# Nanobody swaps against an Oscillospiraceae HIT family protein

Target, a HIT family protein from Oscillospiraceae: MKSAEPCMYCQEDNRLCELMLKVAKLDTSTVYLYRETSYPGRCVLAVNRHVHKLTELSEEERNGLFREVTLVAGAIISLYGPQHMNYLILGDKSPHLHVHLVPKYQDGKDWGSVFQMMPSPSKFLEDQEYSRQIALLRQELMGS

Starting nanobody (VHH), numbered sequentially along the chain: EVQLVESGGGLVQAGGSLRLSCVASGISLRNKLIAWYRQPPGNERDWVATIRLSKKYYADSVKGRFTVSRDNAKNTLYLQMNSLEPEDTATYYCWDVIRQIWGQGTLVTVSS

Predicted complex (target, then binder):
């Protein structure tokens, strides 16, 4: 990894903001709502420490990460009602360890097949709608 | 084929109450994330309330005055509006969040 180019998850800069919006910072990871909305409720969890691989996590971090994946998936299921969740860890181009949580709907896109990382055509919401969904997700995560 | 149709709007005096209905056809509302929005004359739409299953969420401006509910047998969403104020004057819409389908709206006018 080149030391001169900063990680977008660590910097939380415009590169990250163009793809996703911060929902909440948890103990082990930070939760983001994905801007592209072909799979409504799609979130990303990025580990709070800059690590590249699952094998670099301590047992405590690994347990914390998957506890938080389960917590956030539960919030998505409660709020959006998907029929199934897909989970994906990649890192070829953005190695900072992160997990995609992708809700799937039986009458929605790609039911029964692999979801598209960047769907074409892309779908987006109005800014007010992102703010509202983030607020609802926070309420589900906080139990309020 | 999926439609949301709002009704129950009308003229009401301040302090009064009104119940709006949103009837769905082509889908069941049972497990759907459905929202009420309102658009005051000459202004942008504002979020009012959201419901899924038994969970209900409200904008601060209506909390304690408005109640959202669902009757699965009638495939109908309700918005009970109490203690109405002139600022509640708007066209009210129901909206299926996942399918991004809007109803046609029902006008509520609150006179002082």

Every structure and every effect on binding described here was computed rather than measured.

## CDR2 and CDR3 around target Tyr80

Trial 1. The R52E and Y57F change in CDR2 was predicted to hurt binding badly. Binder Arg52 had hydrogen-bonded to the backbone of target Ile77 and Ser78, while binder Tyr57 lay against target Leu79 and Leu136 and hydrogen-bonded to Glu140. The variant could not be placed reliably. Glutamate cannot donate hydrogen bonds as arginine does, and phenylalanine lacks tyrosine's hydroxyl, so either swap could have contributed. The starting design remained the current lead.

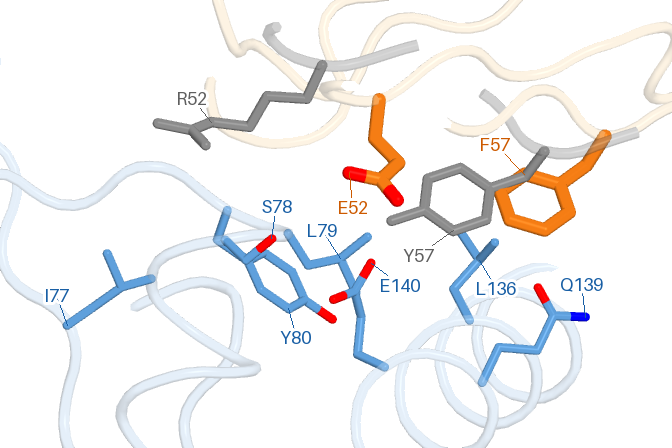
R52E and Y57F near target Ser78, Leu79, Leu136 and Glu140, with old side chains gray, new ones orange and target residues blue. Each close-up shows one of several predicted models, with close polar atoms joined by dashes; the text goes by what most predictions agree on, which may be fewer bonds.

Trial 2. V97T with I98T, both in CDR3, probably improved binding, and by a large predicted margin. Binder Val97 had only grazed target Gln133; Thr97 rested against target Tyr80 and Gln133 and hydrogen-bonded to Arg132. Binder Thr98 kept the isoleucine's contacts with target Tyr80 and Tyr105, though not Pro40. Threonine offers a hydroxyl on a valine-sized frame, which plausibly suited this partly polar patch. Both swaps entered the current lead, their separate shares unknown.

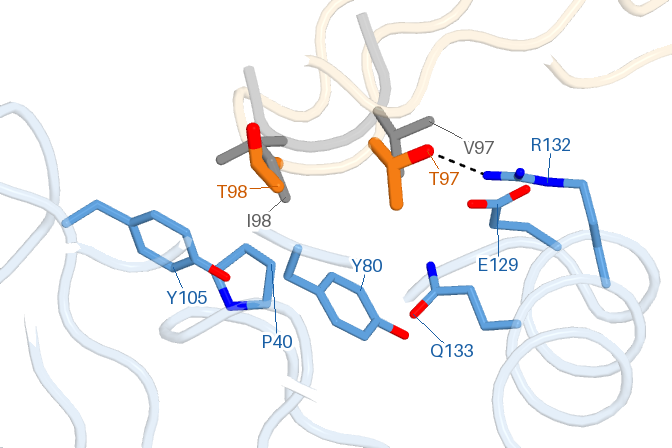
V97T and I98T among target Pro40, Tyr80, Tyr105, Arg132 and Gln133.

Trial 3. Under R52N in CDR2 and R99E in CDR3, predicted binding was far worse. Binder Arg52 had bonded to the backbone of target Ser78 and Leu79, and binder Arg99 had formed a salt bridge with target Asp107. No dependable complex emerged. Asparagine may have been too short to reach that backbone, and glutamate may have repelled the aspartate. Neither swap was kept.

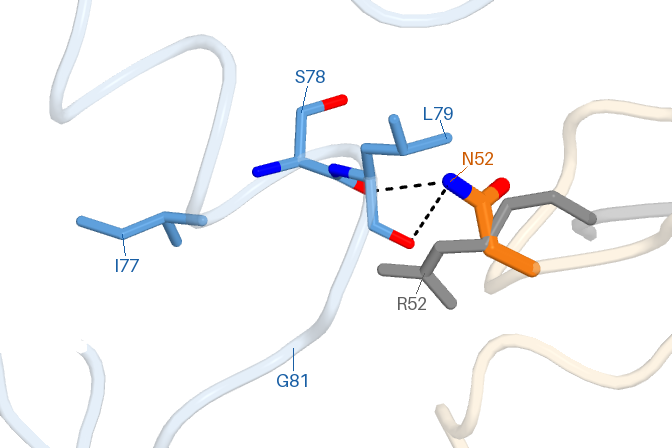
R52N beside target Ile77, Ser78, Leu79 and Gly81.

## CDR1 and its neighbouring loops

Trial 4. The A35I and Q100M change, in CDR1 and CDR3, severely hurt modelled binding. Binder Ala35 had sat against target Arg132, while binder Gln100 hydrogen-bonded to target Thr37 and touched Pro40. The variant's position on the target was uncertain. Isoleucine might have crowded the arginine, and methionine could not be expected to replace the amide's hydrogen bonds. The current lead stood.

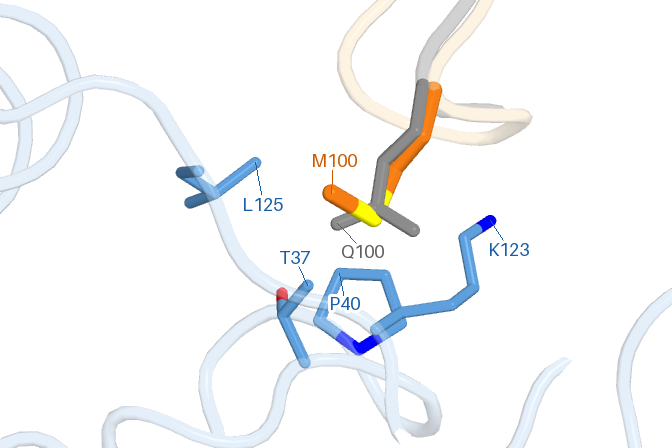
Q100M near target Thr37 and Pro40, with the variant laid onto the earlier design's pose.

Trial 5. R30E in CDR1 with K55R in CDR2 probably made no difference to predicted binding. Binder position 30 had no lasting target contact with either charge. At binder position 55, arginine formed the same salt bridge to target Glu140 as lysine had, consistent with both being long and positive. The pair was not carried forward.

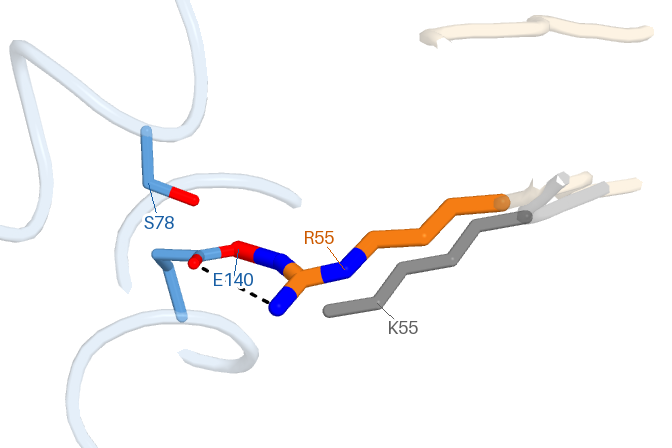
K55R with target Ser78 and Glu140.

Trial 6. Under T50G in CDR2 and T98I in CDR3, computed binding was much worse. Binder Thr50 had hydrogen-bonded to target Arg132, and binder Thr98 had nestled against target Tyr80 and Tyr105. The new contacts could not be read with confidence. Glycine removed a bonding side chain and may have loosened the backbone, while isoleucine reversed one of the swaps from trial 2. Both were dropped.

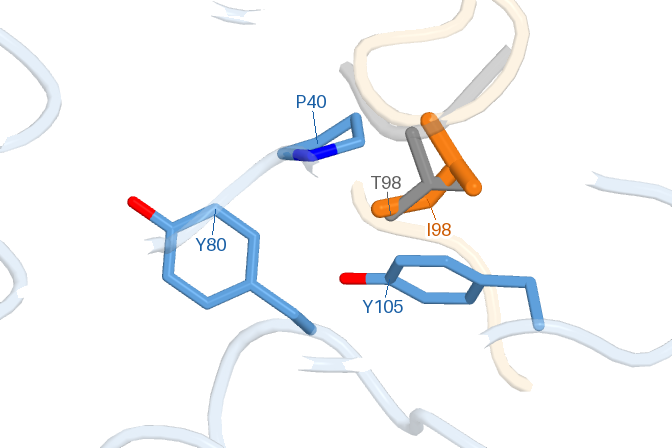
T98I beside target Pro40, Tyr80 and Tyr105.

Trial 7. The L33I and Y57N change, in CDR1 and CDR2, was predicted to hurt binding greatly. Binder Leu33 and Tyr57 had both leaned on target Leu136, with the tyrosine also reaching target Gln139. The variant had no trustworthy placement. Branching closer to the backbone at 33 and losing the ring at 57 may each have spoiled the cover over that leucine. The current lead was unchanged.

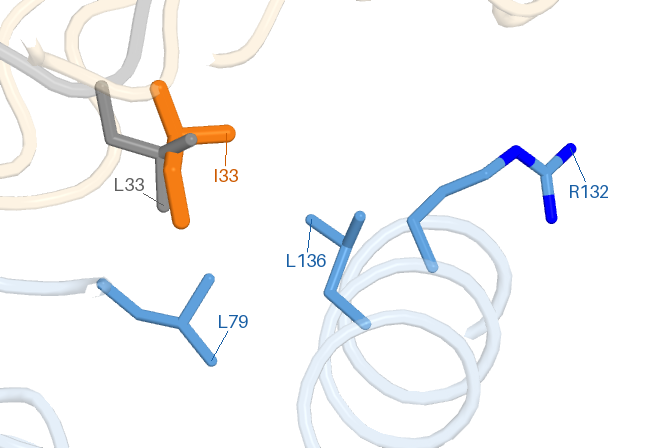
L33I near target Leu79, Arg132 and Leu136.

Trial 8. A35D in CDR1 with T97I in CDR3 probably impaired binding, with a large predicted loss. Binder Asp35 kept alanine's contact with target Arg132 and added a salt bridge. Binder Ile97 still met target Tyr80 and Gln133 but lacked threonine's hydrogen bond to Arg132. Elsewhere, binder Leu33 left target Leu136 and binder Trp95 left target Leu125. The new charge pair apparently did not repay these losses, or the cost of stripping water from an aspartate. Neither swap was retained.

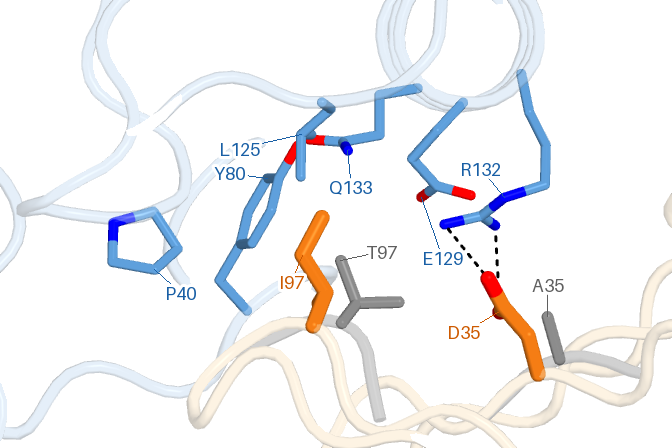
A35D and T97I among target Tyr80, Leu125, Arg132 and Gln133.

## The loops facing target Glu140 and Leu79

Trial 9. Under K55R in CDR2 and R99G in CDR3, predicted binding was better. Binder Arg55 preserved the salt bridge to target Glu140, whereas binder Gly99 gave up the bridge to target Asp107 and made no steady contact. These contacts did not explain the gain. K55R had been part of a neutral pair in trial 5, hinting that glycine eased the CDR3 conformation, but neither swap was tested alone. Both joined the current lead.

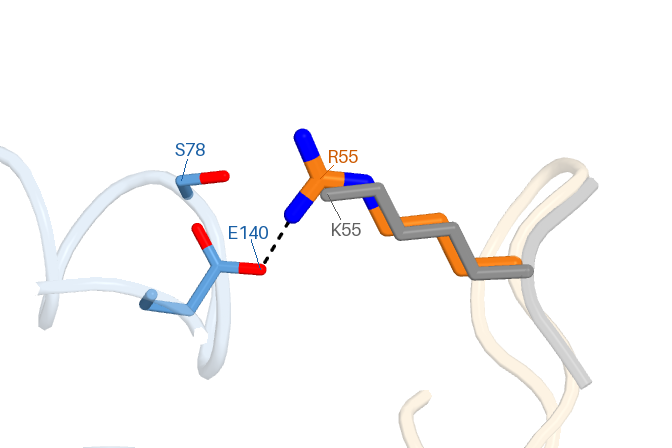
K55R near target Ser78 and Glu140.

Trial 10. The L33F and T97V change, in CDR1 and CDR3, sharply hurt computed binding. Binder Phe33 touched target Leu79, Tyr80 and Leu136, just as leucine did in the current lead. Binder Val97 lost threonine's hydrogen bond to target Arg132 and only brushed Tyr80, Glu129 and Gln133. The binder framework also lost hydrogen bonds to target Gln128. As in trial 8, the missing hydroxyl at 97 was a plausible cause. The variant was set aside.

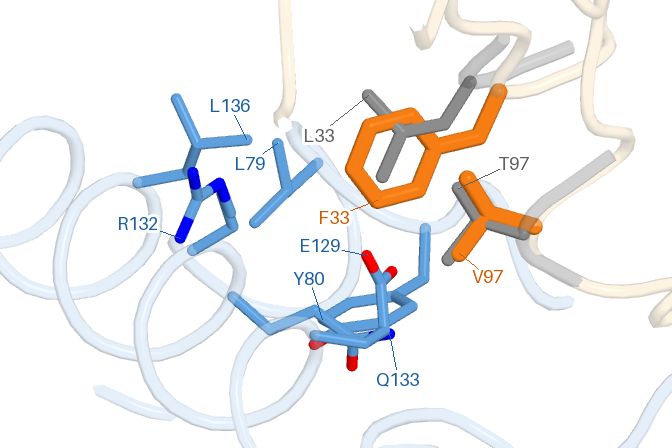
L33F and T97V with target Leu79, Tyr80, Arg132, Gln133 and Leu136.

Trial 11. L33V in CDR1 with T98F in CDR3 probably impaired binding, and heavily so in the prediction. Binder Leu33 had covered target Leu79, Tyr80 and Leu136, while binder Thr98 fitted against target Pro40, Tyr80 and Tyr105. No convincing arrangement was found for the variant. Valine may have fallen short of its hydrophobic patch, and the ring at 98 may have displaced CDR3. Both swaps were discarded.

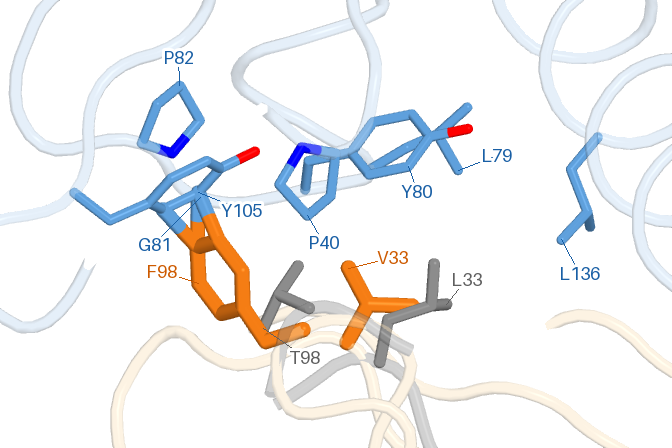
L33V and T98F near target Pro40, Leu79, Tyr80, Tyr105 and Leu136.

Trial 12. Under L33F and I34M in CDR1, together with S54E in CDR2, modelled binding was better. Binder Phe33 kept leucine's contacts with target Leu79, Tyr80 and Leu136 and also reached Arg132. Binder positions 34 and 54 had no steady target contact before or after. The broader ring, this time with binder Thr97 intact, may have filled the patch more completely, though indirect effects of the other swaps remained possible. All three entered the current lead.

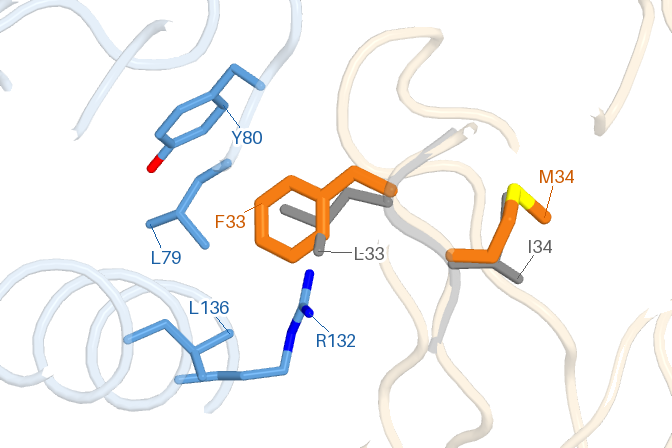
L33F and I34M with target Leu79, Tyr80, Arg132 and Leu136.

## The surface around target Arg132 and Leu136

Trial 13. The T50I and Y57F change in CDR2 was predicted to hurt binding severely. Binder Ile50 lay against target Arg132 and Leu136 in place of threonine's hydrogen bond to the arginine. Binder Phe57 kept tyrosine's contact with target Leu136 but lost Gln139, and binder Ala35 parted from target Arg132. Both swaps removed a hydroxyl, suggesting that nonpolar contact was a poor substitute here. The current lead held.

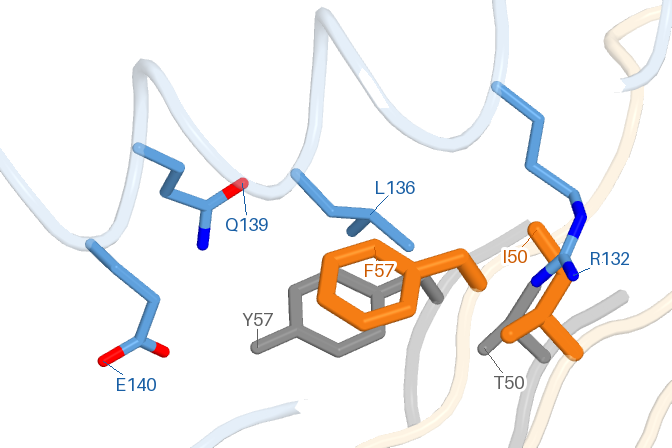
T50I and Y57F beside target Arg132, Leu136, Gln139 and Glu140.

Trial 14. R30I with F33L, both in CDR1, probably impaired predicted binding. Binder position 30 again made no stable contact in either form. Binder Leu33 retained target Leu79 and Tyr80 but lost the ring's reach to Arg132 and Leu136, and the framework's bonds to target Gln128 rearranged. This supported a role for phenylalanine at 33 without isolating it. Neither swap was adopted.

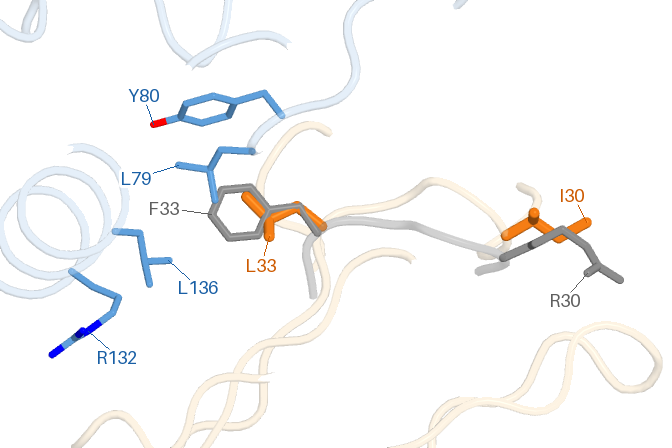
F33L and R30I with target Leu79, Tyr80, Arg132 and Leu136.

Trial 15. Under R55K in CDR2, with W95H and T98Y in CDR3, computed binding was worse. Binder Lys55 kept its bonds to the target Ser78 and Glu140 side chains but lost arginine's bond to the Ser78 backbone. Binder His95 held target Glu129 but lost tryptophan's contact with Leu125. Binder Tyr98 left target Tyr105, spread over Thr37, Pro40 and Leu125, and hydrogen-bonded to Tyr80 and Gln133. The nanobody shifted, taking its Phe33 and Ala35 off target Arg132, so the tyrosine's new contacts may have come at the expense of the wider fit. The current lead stayed.

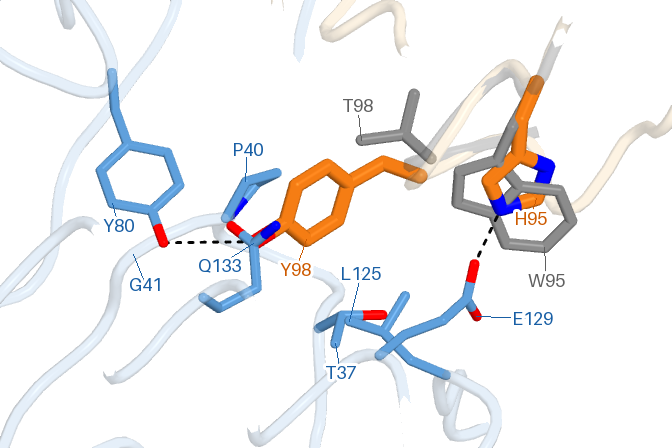
T98Y and W95H near target Thr37, Tyr80, Leu125, Glu129 and Gln133, with the old binder laid onto the new pose.

Trial 16. The F33Y and Y57H change, in CDR1 and CDR2, greatly hurt modelled binding. Binder Tyr33 stayed on target Leu79 and Tyr80 and hydrogen-bonded to Arg132, but no longer lay against that arginine or Leu136. Binder His57 kept target Leu136 and lost Gln139. Binder Arg45 also lost its salt bridge to target Glu126. The added hydroxyl may have repositioned the ring at 33, while histidine covered less of the helix. Both swaps were rejected.

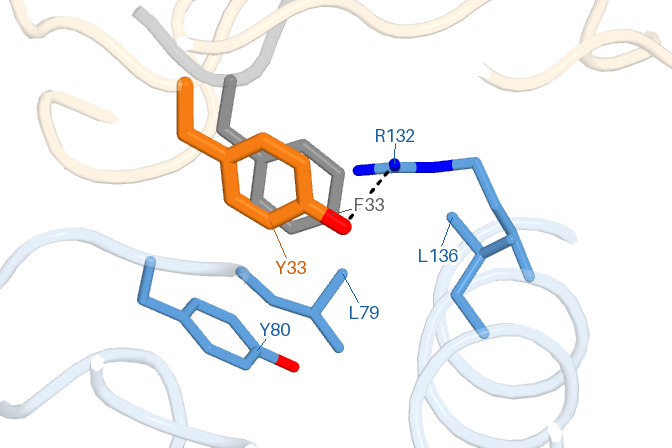
F33Y among target Leu79, Tyr80, Arg132 and Leu136.

Trial 17. T50V in CDR2 with T98A in CDR3 probably impaired binding, by a wide computed margin. Binder Thr50 had hydrogen-bonded to target Arg132, and binder Thr98 had contacted target Tyr80 and Tyr105. How the variant would sit was unresolved. Valine preserved threonine's shape without its hydroxyl, and alanine may have been too small to meet the tyrosines. The current lead kept both threonines.

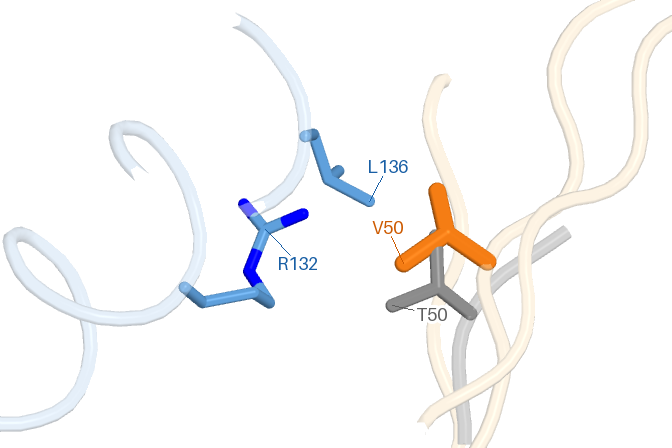
T50V beside target Arg132 and Leu136.

Trial 18. Under F33I in CDR1, with L53Y and R55N in CDR2, predicted binding was far worse. Binder Phe33 had spanned target Leu79, Tyr80, Arg132 and Leu136, binder Leu53 had skimmed target Ser78, and binder Arg55 had linked target Ser78 and Glu140. Without a credible complex, the lost ring, the added bulk at 53 and the lost charge and reach at 55 were all possible causes. None of the swaps was kept.

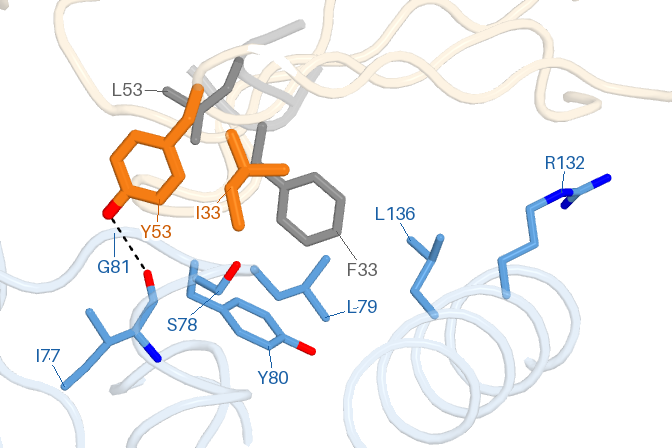
F33I and L53Y near target Ser78, Leu79, Tyr80, Arg132 and Leu136.

## The whole interface

The best design overall came from trial 12: EVQLVESGGGLVQAGGSLRLSCVASGISLRNKFMAWYRQPPGNERDWVATIRLERKYYADSVKGRFTVSRDNAKNTLYLQMNSLEPEDTATYYCWDTTGQIWGQGTLVTVSS

It carried L33F, I34M, S54E, K55R, V97T, I98T and R99G. It was predicted to bind far better than the starting nanobody, through a confidently modelled interface.

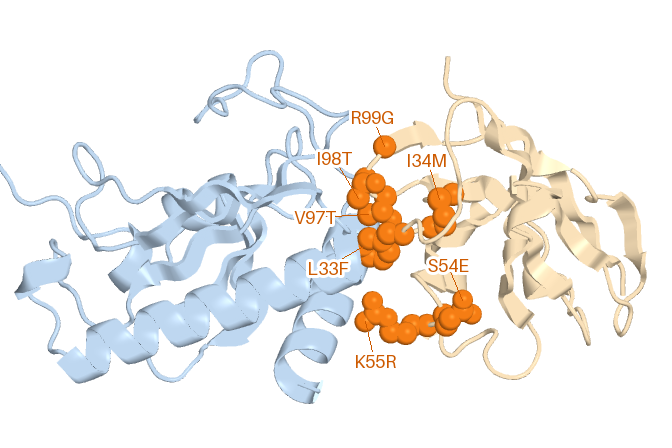
The whole final complex, with the target pale blue, the binder pale orange and side chains that differ from the start as orange spheres.

The predictions favored a binder that surrounded target Arg132 with both packing and neutral hydrogen bonds. Binder Thr50 and Thr97 supplied the bonds, a small Ala35 sat alongside, and the nonpolar ring of Phe33 joined the arginine to target Leu79, Tyr80 and Leu136. In CDR2, they favored long, positive side chains at 52 and 55, with arginines reaching the target backbone at Ser78 and Leu79 and binder Arg55 pairing with target Glu140. Tyrosine was preferred at binder position 57, over target Leu136 and Gln139.

In CDR3, the favored design placed a compact Thr98 against target Tyr80 and Tyr105, the broad ring of Trp95 over target Leu125 and Glu129, and the amide of Gln100 at target Thr37. Framework residues Tyr37, Arg45, Asp46 and Trp47 of the binder engaged target Glu126, Gln128, Glu129 and Arg132, but were never varied. A salt bridge to target Asp107 appeared dispensable.

Because swaps always came in groups, these preferences remained inferences. The predictions disfavored variants that removed the hydroxyl at binder position 50 or 97, enlarged Ala35, replaced Arg52 or Tyr57, resized Thr98, or made Phe33 smaller or more polar. An added salt bridge or hydrogen bond was not enough when the fit around target Arg132 suffered.